Side-chain replacements in a nanobody directed at a papain-family peptidase

The target is a peptidase C1A papain C-terminal domain-containing protein from Euteleostomi.

Target sequence: VAITFCLPNGTCHYNPATRAATCSKFVELPYADEAALKDAVANIGPVSVAIDAKQPSFFLYRSGVYDDPRCTGDTNHAVLAIGYGTLDGKDFWLVKNSWGEYFGDKGYIRMSRNKGNHCGIASYGSYPQI

Starting nanobody, numbered sequentially along the chain: QVQLQESGGGLVQAGGSLRLSCAASGSTLSNYIVGWYRQAPGKEREQVAGITSDGLTDYADSVKGRFTISRDNDTVYLQMNSLKPEDTAVYYCAALYDSGDSFYSSVIYWGQGTQVTVSS

Predicted complex (target, then binder):
């Protein structure tokens, strides 16, 4: 674990031998509110979200908009919601995963948006606030 | 650290069968989601089949009905039937730890690959 400490004047010193989370506050988005998530992604930037990534279809995703009715609201994996859009009439969240470039579409997955909080993606969104 | 080892690759005539195995050295695979991927010369690595720790499976459309993924506690298998020359590739297993609880980051582990060659 890396440790970063901040002096009282707001200057932060980063120790290259260790790294630590800063003592910043986080904003938690309203539970399961996809409109709030869209606003945060559009106006703040990347939002940390939790999803159900345990379905084998998630592991096998390659392209298109991921929509598996077996996906649940029982979130088990943290990813970044970095954008949103529409592909072939299907709304999606652009999600950056942490499993390297061979996962999904070059490390990304487009997950269904505005379809009942699919995979729990809007349940536990947060972003850092200085 | 988990090291994955694939086995069972080889040369086979079109229409034939092979069974691949994926095992971990230093752990079991019982708490892992495991997938098979493949990479043909000049192509990107693509997903083939996956199996969860509790046995749910899914397949790429190109292999449905021909390939079967299965597991016991220690080993994940890919039974490949009705093989076609287009199935020629290096096959990799990949594993992701699945504790069954909420957790954040998981590291995906990759095997070294096993060659499958299907002659016409």

Every structure here, and every gain, loss or lack of effect, is computed rather than measured.

1. The binder receives two CDR3 replacements, S to W at position 102 and Y to W at position 104, where the old residues only graze target N76 and H77, respectively. Predicted affinity rises, and the variant becomes the baseline. In a shifted pose, W102 hydrogen-bonds to target H13 and lies against T75 through A78, while W104 also meets H13. The indole rings probably bury more surface, though their contributions cannot be separated.

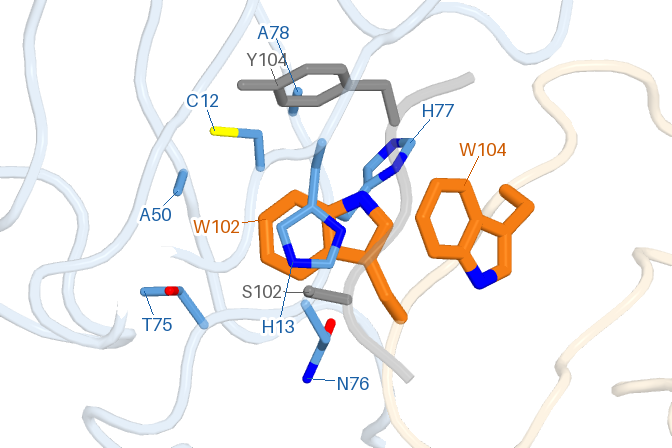
S to W at position 102 and Y to W at position 104 near target H13 and T75 through A78, with old side chains gray (overlaid on the new pose), new ones orange and target residues blue. Dashes in these pictures mark polar contacts in a single prediction; some don't hold up in repeat predictions, and the text doesn't count them.

2. S to G at position 105 accompanies I to V at position 108. Binder S105 brushes target W99, and I108 rests against target F59 and W99. The pair scores above the baseline and is kept. G105 has no lasting contact and V108 retains only W99, but the backbone of binder D101 now hydrogen-bonds to target K54. Smaller side chains may let CDR3 settle more comfortably.

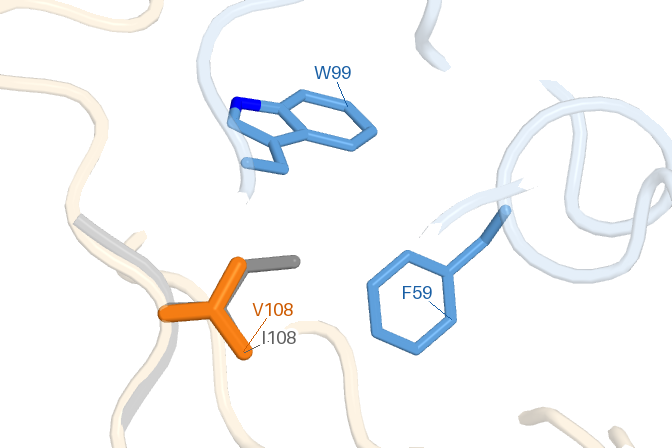
I to V at position 108 beside target F59 and W99.

3. D to G at position 101 alters the residue whose backbone bonds to target K54. The calculation favors this replacement, which is carried forward. The same bond persists, so the contacts do not explain the gain; glycine may simply ease the turn of the loop.

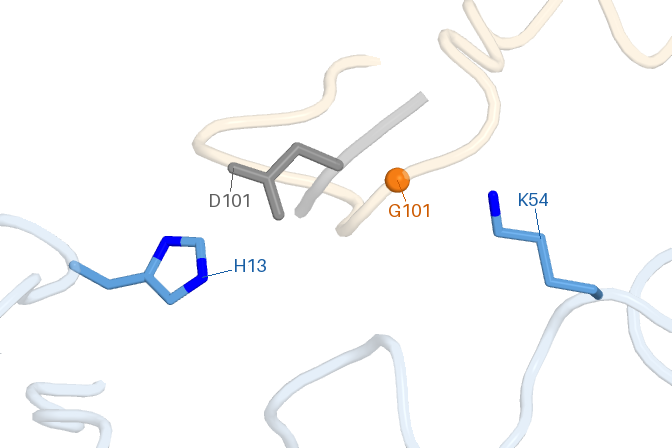
D to G at position 101, with target H13 and K54.

4. L to F at position 96 is combined with D to W at position 98. Binder L96 sits against target F59 and W99, and D98 forms a salt bridge with target K54. Predicted affinity falls sharply, and the baseline stands. F96 keeps the leucine's partners and W98 touches target K54 and N76, but the salt bridge disappears, as do hydrogen bonds to target K54 and T75. The added bulk may disturb these polar contacts.

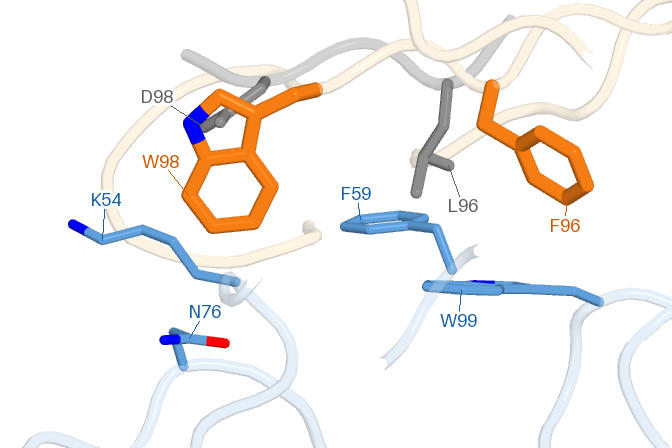
L to F at position 96 and D to W at position 98 among target K54, F59, N76 and W99.

5. G to N at position 101 and S to Y at position 106 replace the glycine bonded to target K54 and a serine lightly touching target S98 and W99. The variant is a much poorer predicted binder and is dropped. Both new residues make only marginal contact, and the hydrogen bonds to target K54 and T75 are again lost, suggesting that the loop accommodates at least one of them badly.

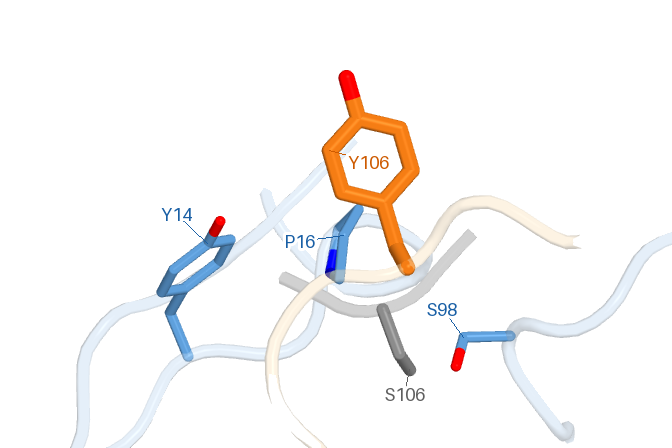
S to Y at position 106 near target Y14, P16 and S98, with the old binder overlaid on the new pose.

6. This trial combines I to R at position 33, W to S at position 102 and W to F at position 104. In CDR1, I33 contacts target F59; W102 covers target A50 and T75 through A78, and W104 meets target H13. The combination scores far below the baseline. R33 gains hydrogen bonds to the target backbone at A53 and K54, but S102 and F104 scarcely reach the surface. Losing the broad W102 contact is a plausible cause, though it is not isolated.

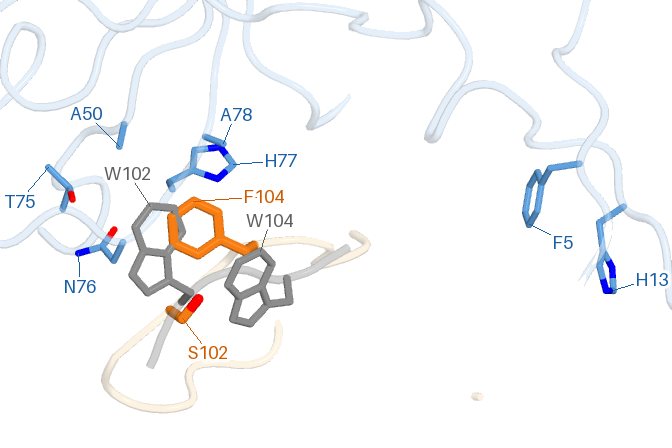
W to S at position 102 and W to F at position 104 near target H13, A50 and T75 through A78.

7. L to K at position 96 and D to T at position 98 change the leucine against target F59 and W99 and the aspartate paired with target K54. Together they are predicted to be damaging and are set aside. K96 retains only W99, T98 has no stable partner, and binder G101 loses its bond to K54. The missing salt bridge and a charge beside aromatic rings could both contribute.

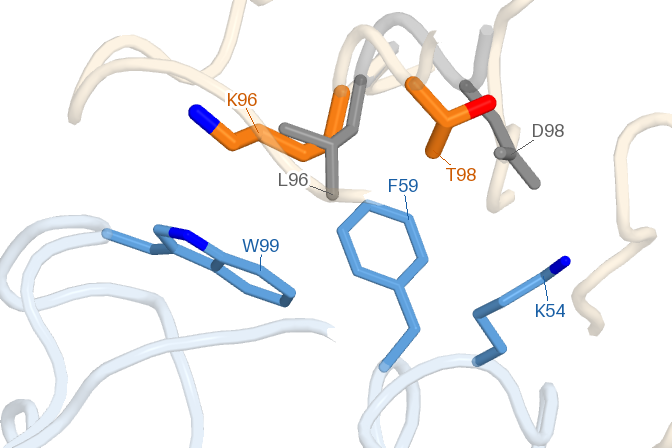
L to K at position 96 and D to T at position 98, with target K54, F59 and W99.

8. L to Y at position 56, in CDR2 against target P56, comes with W to F at position 102, where the indole spans target A50 and T75 through A78. The calculation disfavors the pair. Y56 still meets P56, but F102 keeps only target N76, while binder W104 picks up contacts nearby. Phenylalanine is smaller and lacks the ring NH to bond with the T75 backbone, which may account for the loss.

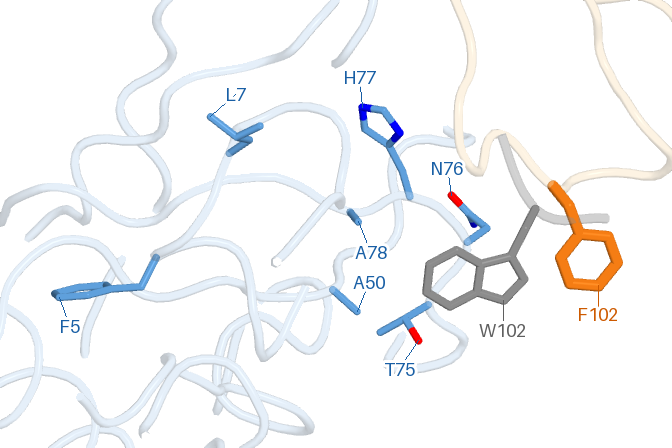
W to F at position 102 near target F5, L7, A50 and T75 through A78.

9. T to F at position 52 enlarges a CDR2 residue resting against target P56. Predicted affinity falls steeply, leaving the baseline unchanged. F52 reaches target K54 and Q55 as well as P56, so its contacts offer no clear explanation. Touching more of the target need not improve a design.

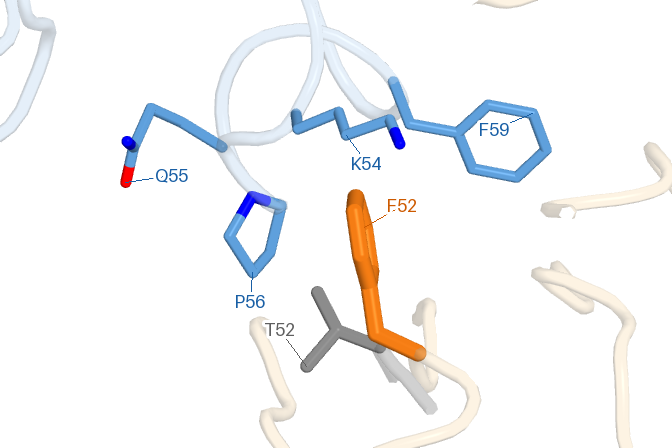
T to F at position 52 beside target K54, Q55, P56 and F59.

10. T to F at position 52 is now joined by D to A at position 58. Binder T52 touches target P56, while D58 contacts target P56, S57 and L60 and forms a salt bridge with R70. This variant is a better predicted binder and becomes the baseline. The pose shifts: F52 meets target K54, A58 lies against P56 and L60, and framework Y37 and Q47 gain contacts with target Y102 and F59, although the salt bridges from binder positions 58 and 98 are gone. Comparison with trial 9 shows that alanine helps when F52 is present, perhaps by freeing the binder to reseat itself.

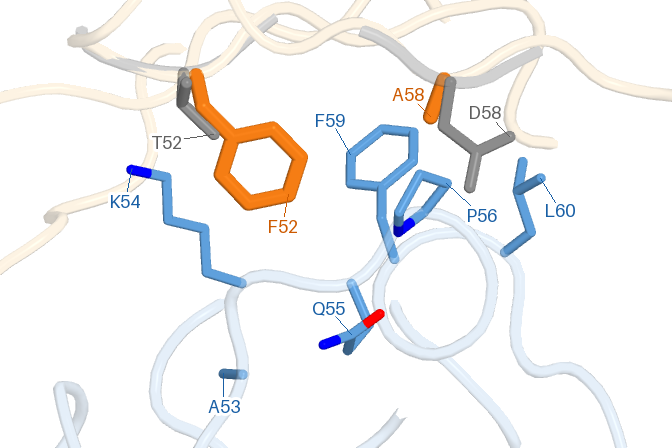
T to F at position 52 and D to A at position 58 near target K54, P56 and L60, with the old binder overlaid on the new pose.

11. L to Y at position 56 is paired with S to A at position 99. Binder L56 lies against target K54 and P56, and S99 skims target N76 through A78. The pair is strongly disfavored by the calculation. Y56 bonds to the K54 backbone but leaves P56, and contacts elsewhere with target F5, F59 and L60 are lost. New hydrogen bonds apparently fail to repay the lost nonpolar packing.

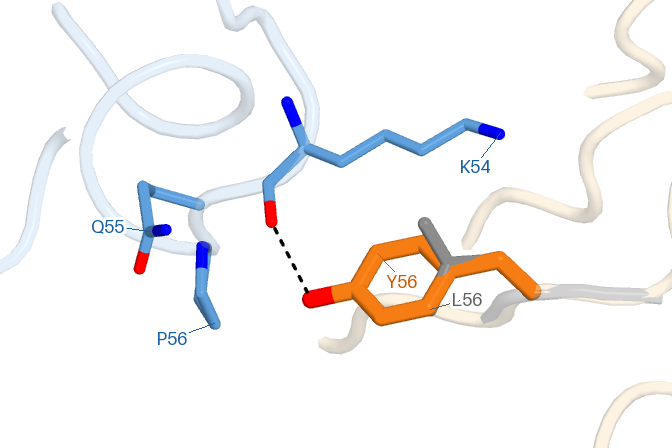
L to Y at position 56 near target K54, Q55 and P56, with the old binder overlaid on the new pose.

12. The replacements are L to I at position 96 and W to Y at position 104. Binder L96 contacts target F59 and W99, and W104 in this baseline meets target I3, P46 and L80. The result scores far below the baseline. The pose moves, I96 keeps only W99, and Y104 makes no sustained contact. Removing the indole may release an anchor for CDR3, although neither replacement is tested alone.

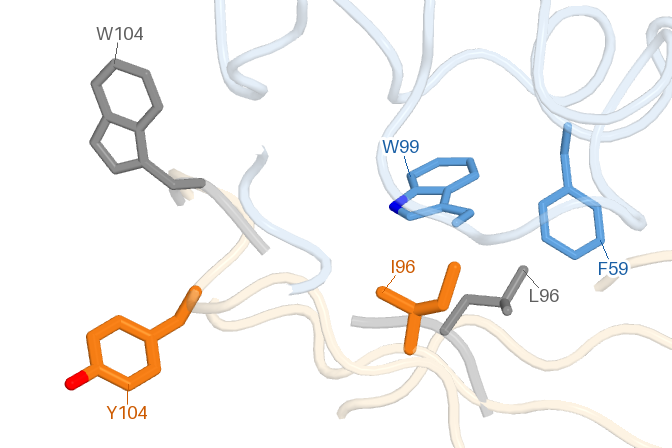
L to I at position 96 and W to Y at position 104, with target F59 and W99 and the old binder overlaid on the new pose.

13. A to M at position 58 and L to Y at position 96 enlarge the alanine against target P56 and L60 and the leucine against target F59 and W99. They are predicted to be severely damaging. The binder can no longer be placed reliably, so crowding at either site is only a conjecture.

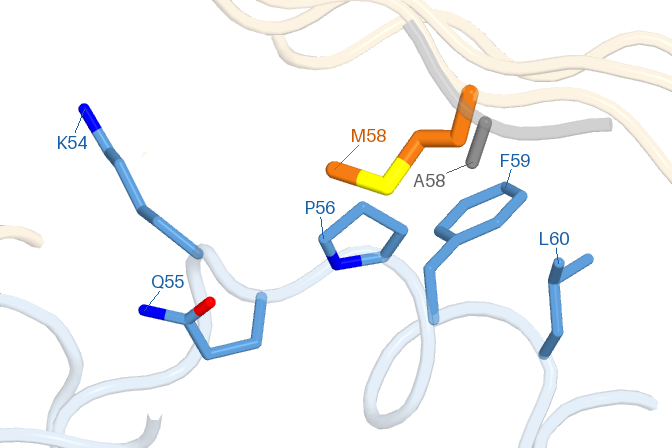
A to M at position 58 near target P56, F59 and L60.

14. I to M at position 33, L to I at position 96 and D to T at position 98 are made together. Binder I33 and L96 both contact target F59 and W99, whereas D98 now only grazes target N76. Predicted affinity rises, and all three are kept. In a shifted pose, M33 and I96 rest on W99, T98 has no steady partner, and binder W102 gains target T75 and N76. The benefit may come from this repositioning. Unlike in trial 7, the aspartate has no salt bridge left to lose.

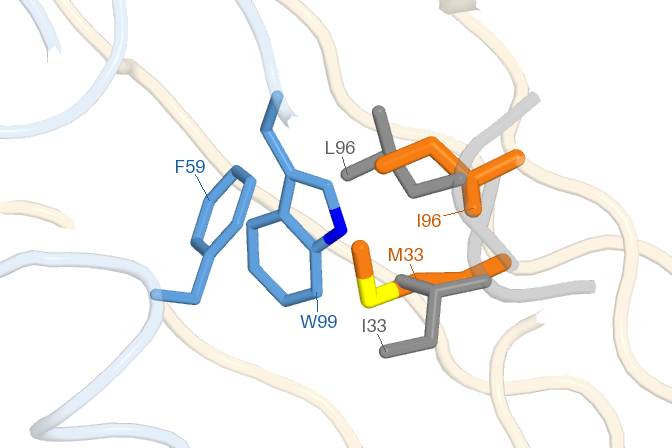
I to M at position 33 and L to I at position 96 beside target F59 and W99.

15. F to A at position 103 shortens a CDR3 residue that contacts target A53, K54, N76, H77 and W99 and shares a backbone hydrogen bond with N76. The variant is a far poorer predicted binder. A103 merely brushes target A78, and the backbone bond is gone. This single replacement suggests that the ring both fills the site and holds the loop in register.

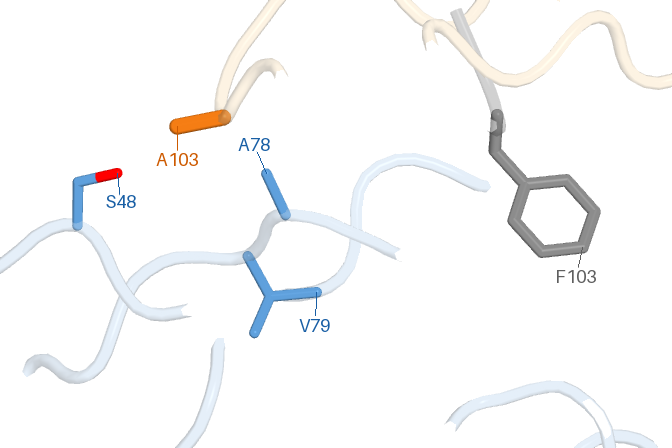
F to A at position 103 near target S48, A78 and V79, with the old binder overlaid on the new pose.

16. M to A at position 33 and F to T at position 103 change two neighbors of target W99, the latter also touching target A53, K54, N76 and H77. Predicted affinity drops greatly. No dependable binding geometry emerges, but removal of the ring is a likely contributor, given trial 15.

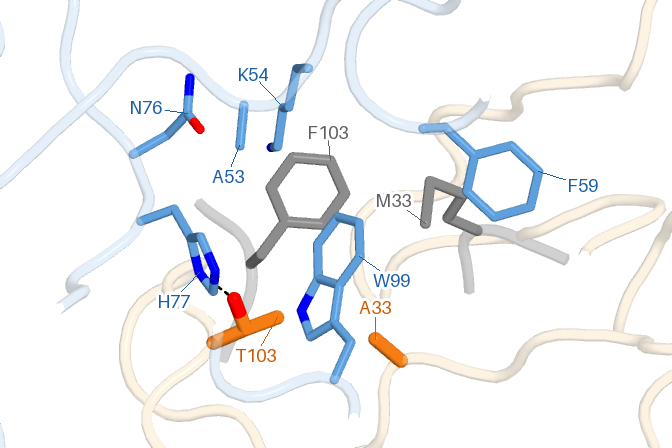
M to A at position 33 and F to T at position 103 among target A53, K54, N76, H77 and W99.

17. G to R at position 35 is tried with W to Y at position 102. In CDR1, G35 hardly reaches target F59, while W102 covers target F5, L7 and T75 through H77. The calculation heavily disfavors the variant, and its placement is uncertain. Arginine might crowd the interface, or tyrosine might substitute poorly for the indole.

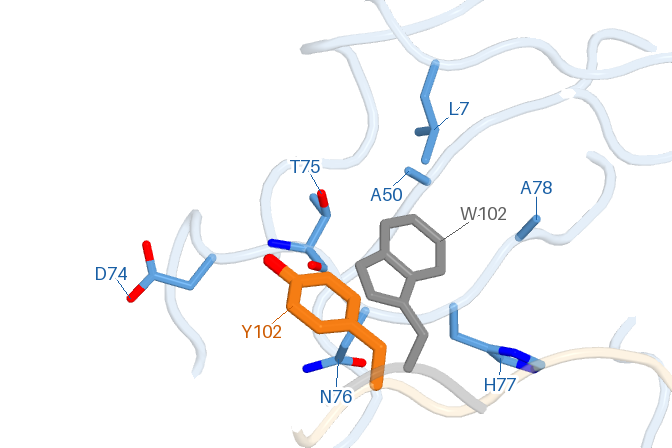
W to Y at position 102 near target L7 and T75 through A78, with the variant overlaid on the baseline pose.

18. S to G at position 106 removes a side chain in faint contact with target S98. The replacement is predicted to be tolerated, scoring about level with the baseline, and is not adopted. G106 touches S98 just as lightly, suggesting that the serine hydroxyl contributes little.

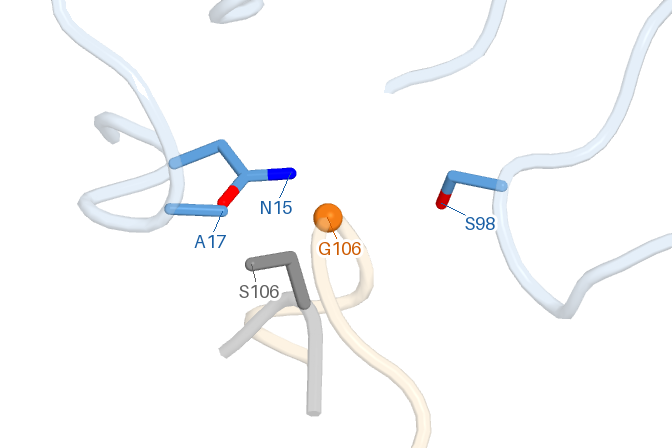
S to G at position 106 near target N15, A17 and S98.

The best design is that of trial 14, which scores far above the starting nanobody and has a confidently predicted interface. It carries M33, F52, A58, I96, T98, G101, W102, W104, G105 and V108.

Final sequence: QVQLQESGGGLVQAGGSLRLSCAASGSTLSNYMVGWYRQAPGKEREQVAGIFSDGLTAYADSVKGRFTISRDNDTVYLQMNSLKPEDTAVYYCAAIYTSGGWFWGSVVYWGQGTQVTVSS

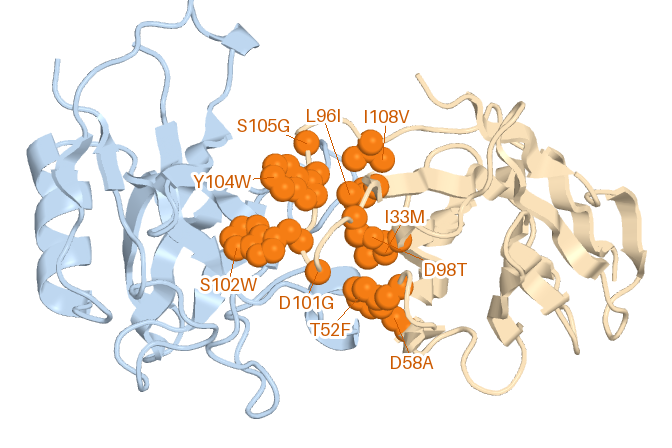
The final complex, with the target pale blue, the binder pale orange and side chains that differ from the start as orange spheres.

Against this target, the predictions favor an aromatic stretch in CDR3. Binder W102 covers target F5, L7 and T75 through H77, W104 meets target H13, and F103, whose importance is shown most directly, fits among target A53, K54, N76, H77 and W99. Glycine is favored over aspartate just before this stretch, at position 101. Around target W99, the preferred design places medium-sized nonpolar side chains at binder positions 33, 96 and 108.

In CDR2, F52 is favored only alongside the small A58, with L56 against target P56 and binder D54 forming a salt bridge to target K54. The unchanged framework completes the modelled interface: Y37, R45 and W110 meet target Y102, Q47 bonds to the backbone of target F59, and E46 pairs with target R62.

The predictions argue against shrinking the aromatics at binder positions 102 to 104. Aromatic or charged residues at position 96, tyrosine at 56 and arginine at 33 or 35 also appear only in disfavored variants, though always with other replacements. Extra hydrogen bonds or contacts do not by themselves raise predicted affinity, and the value of a side chain can change when its neighbors or the pose change.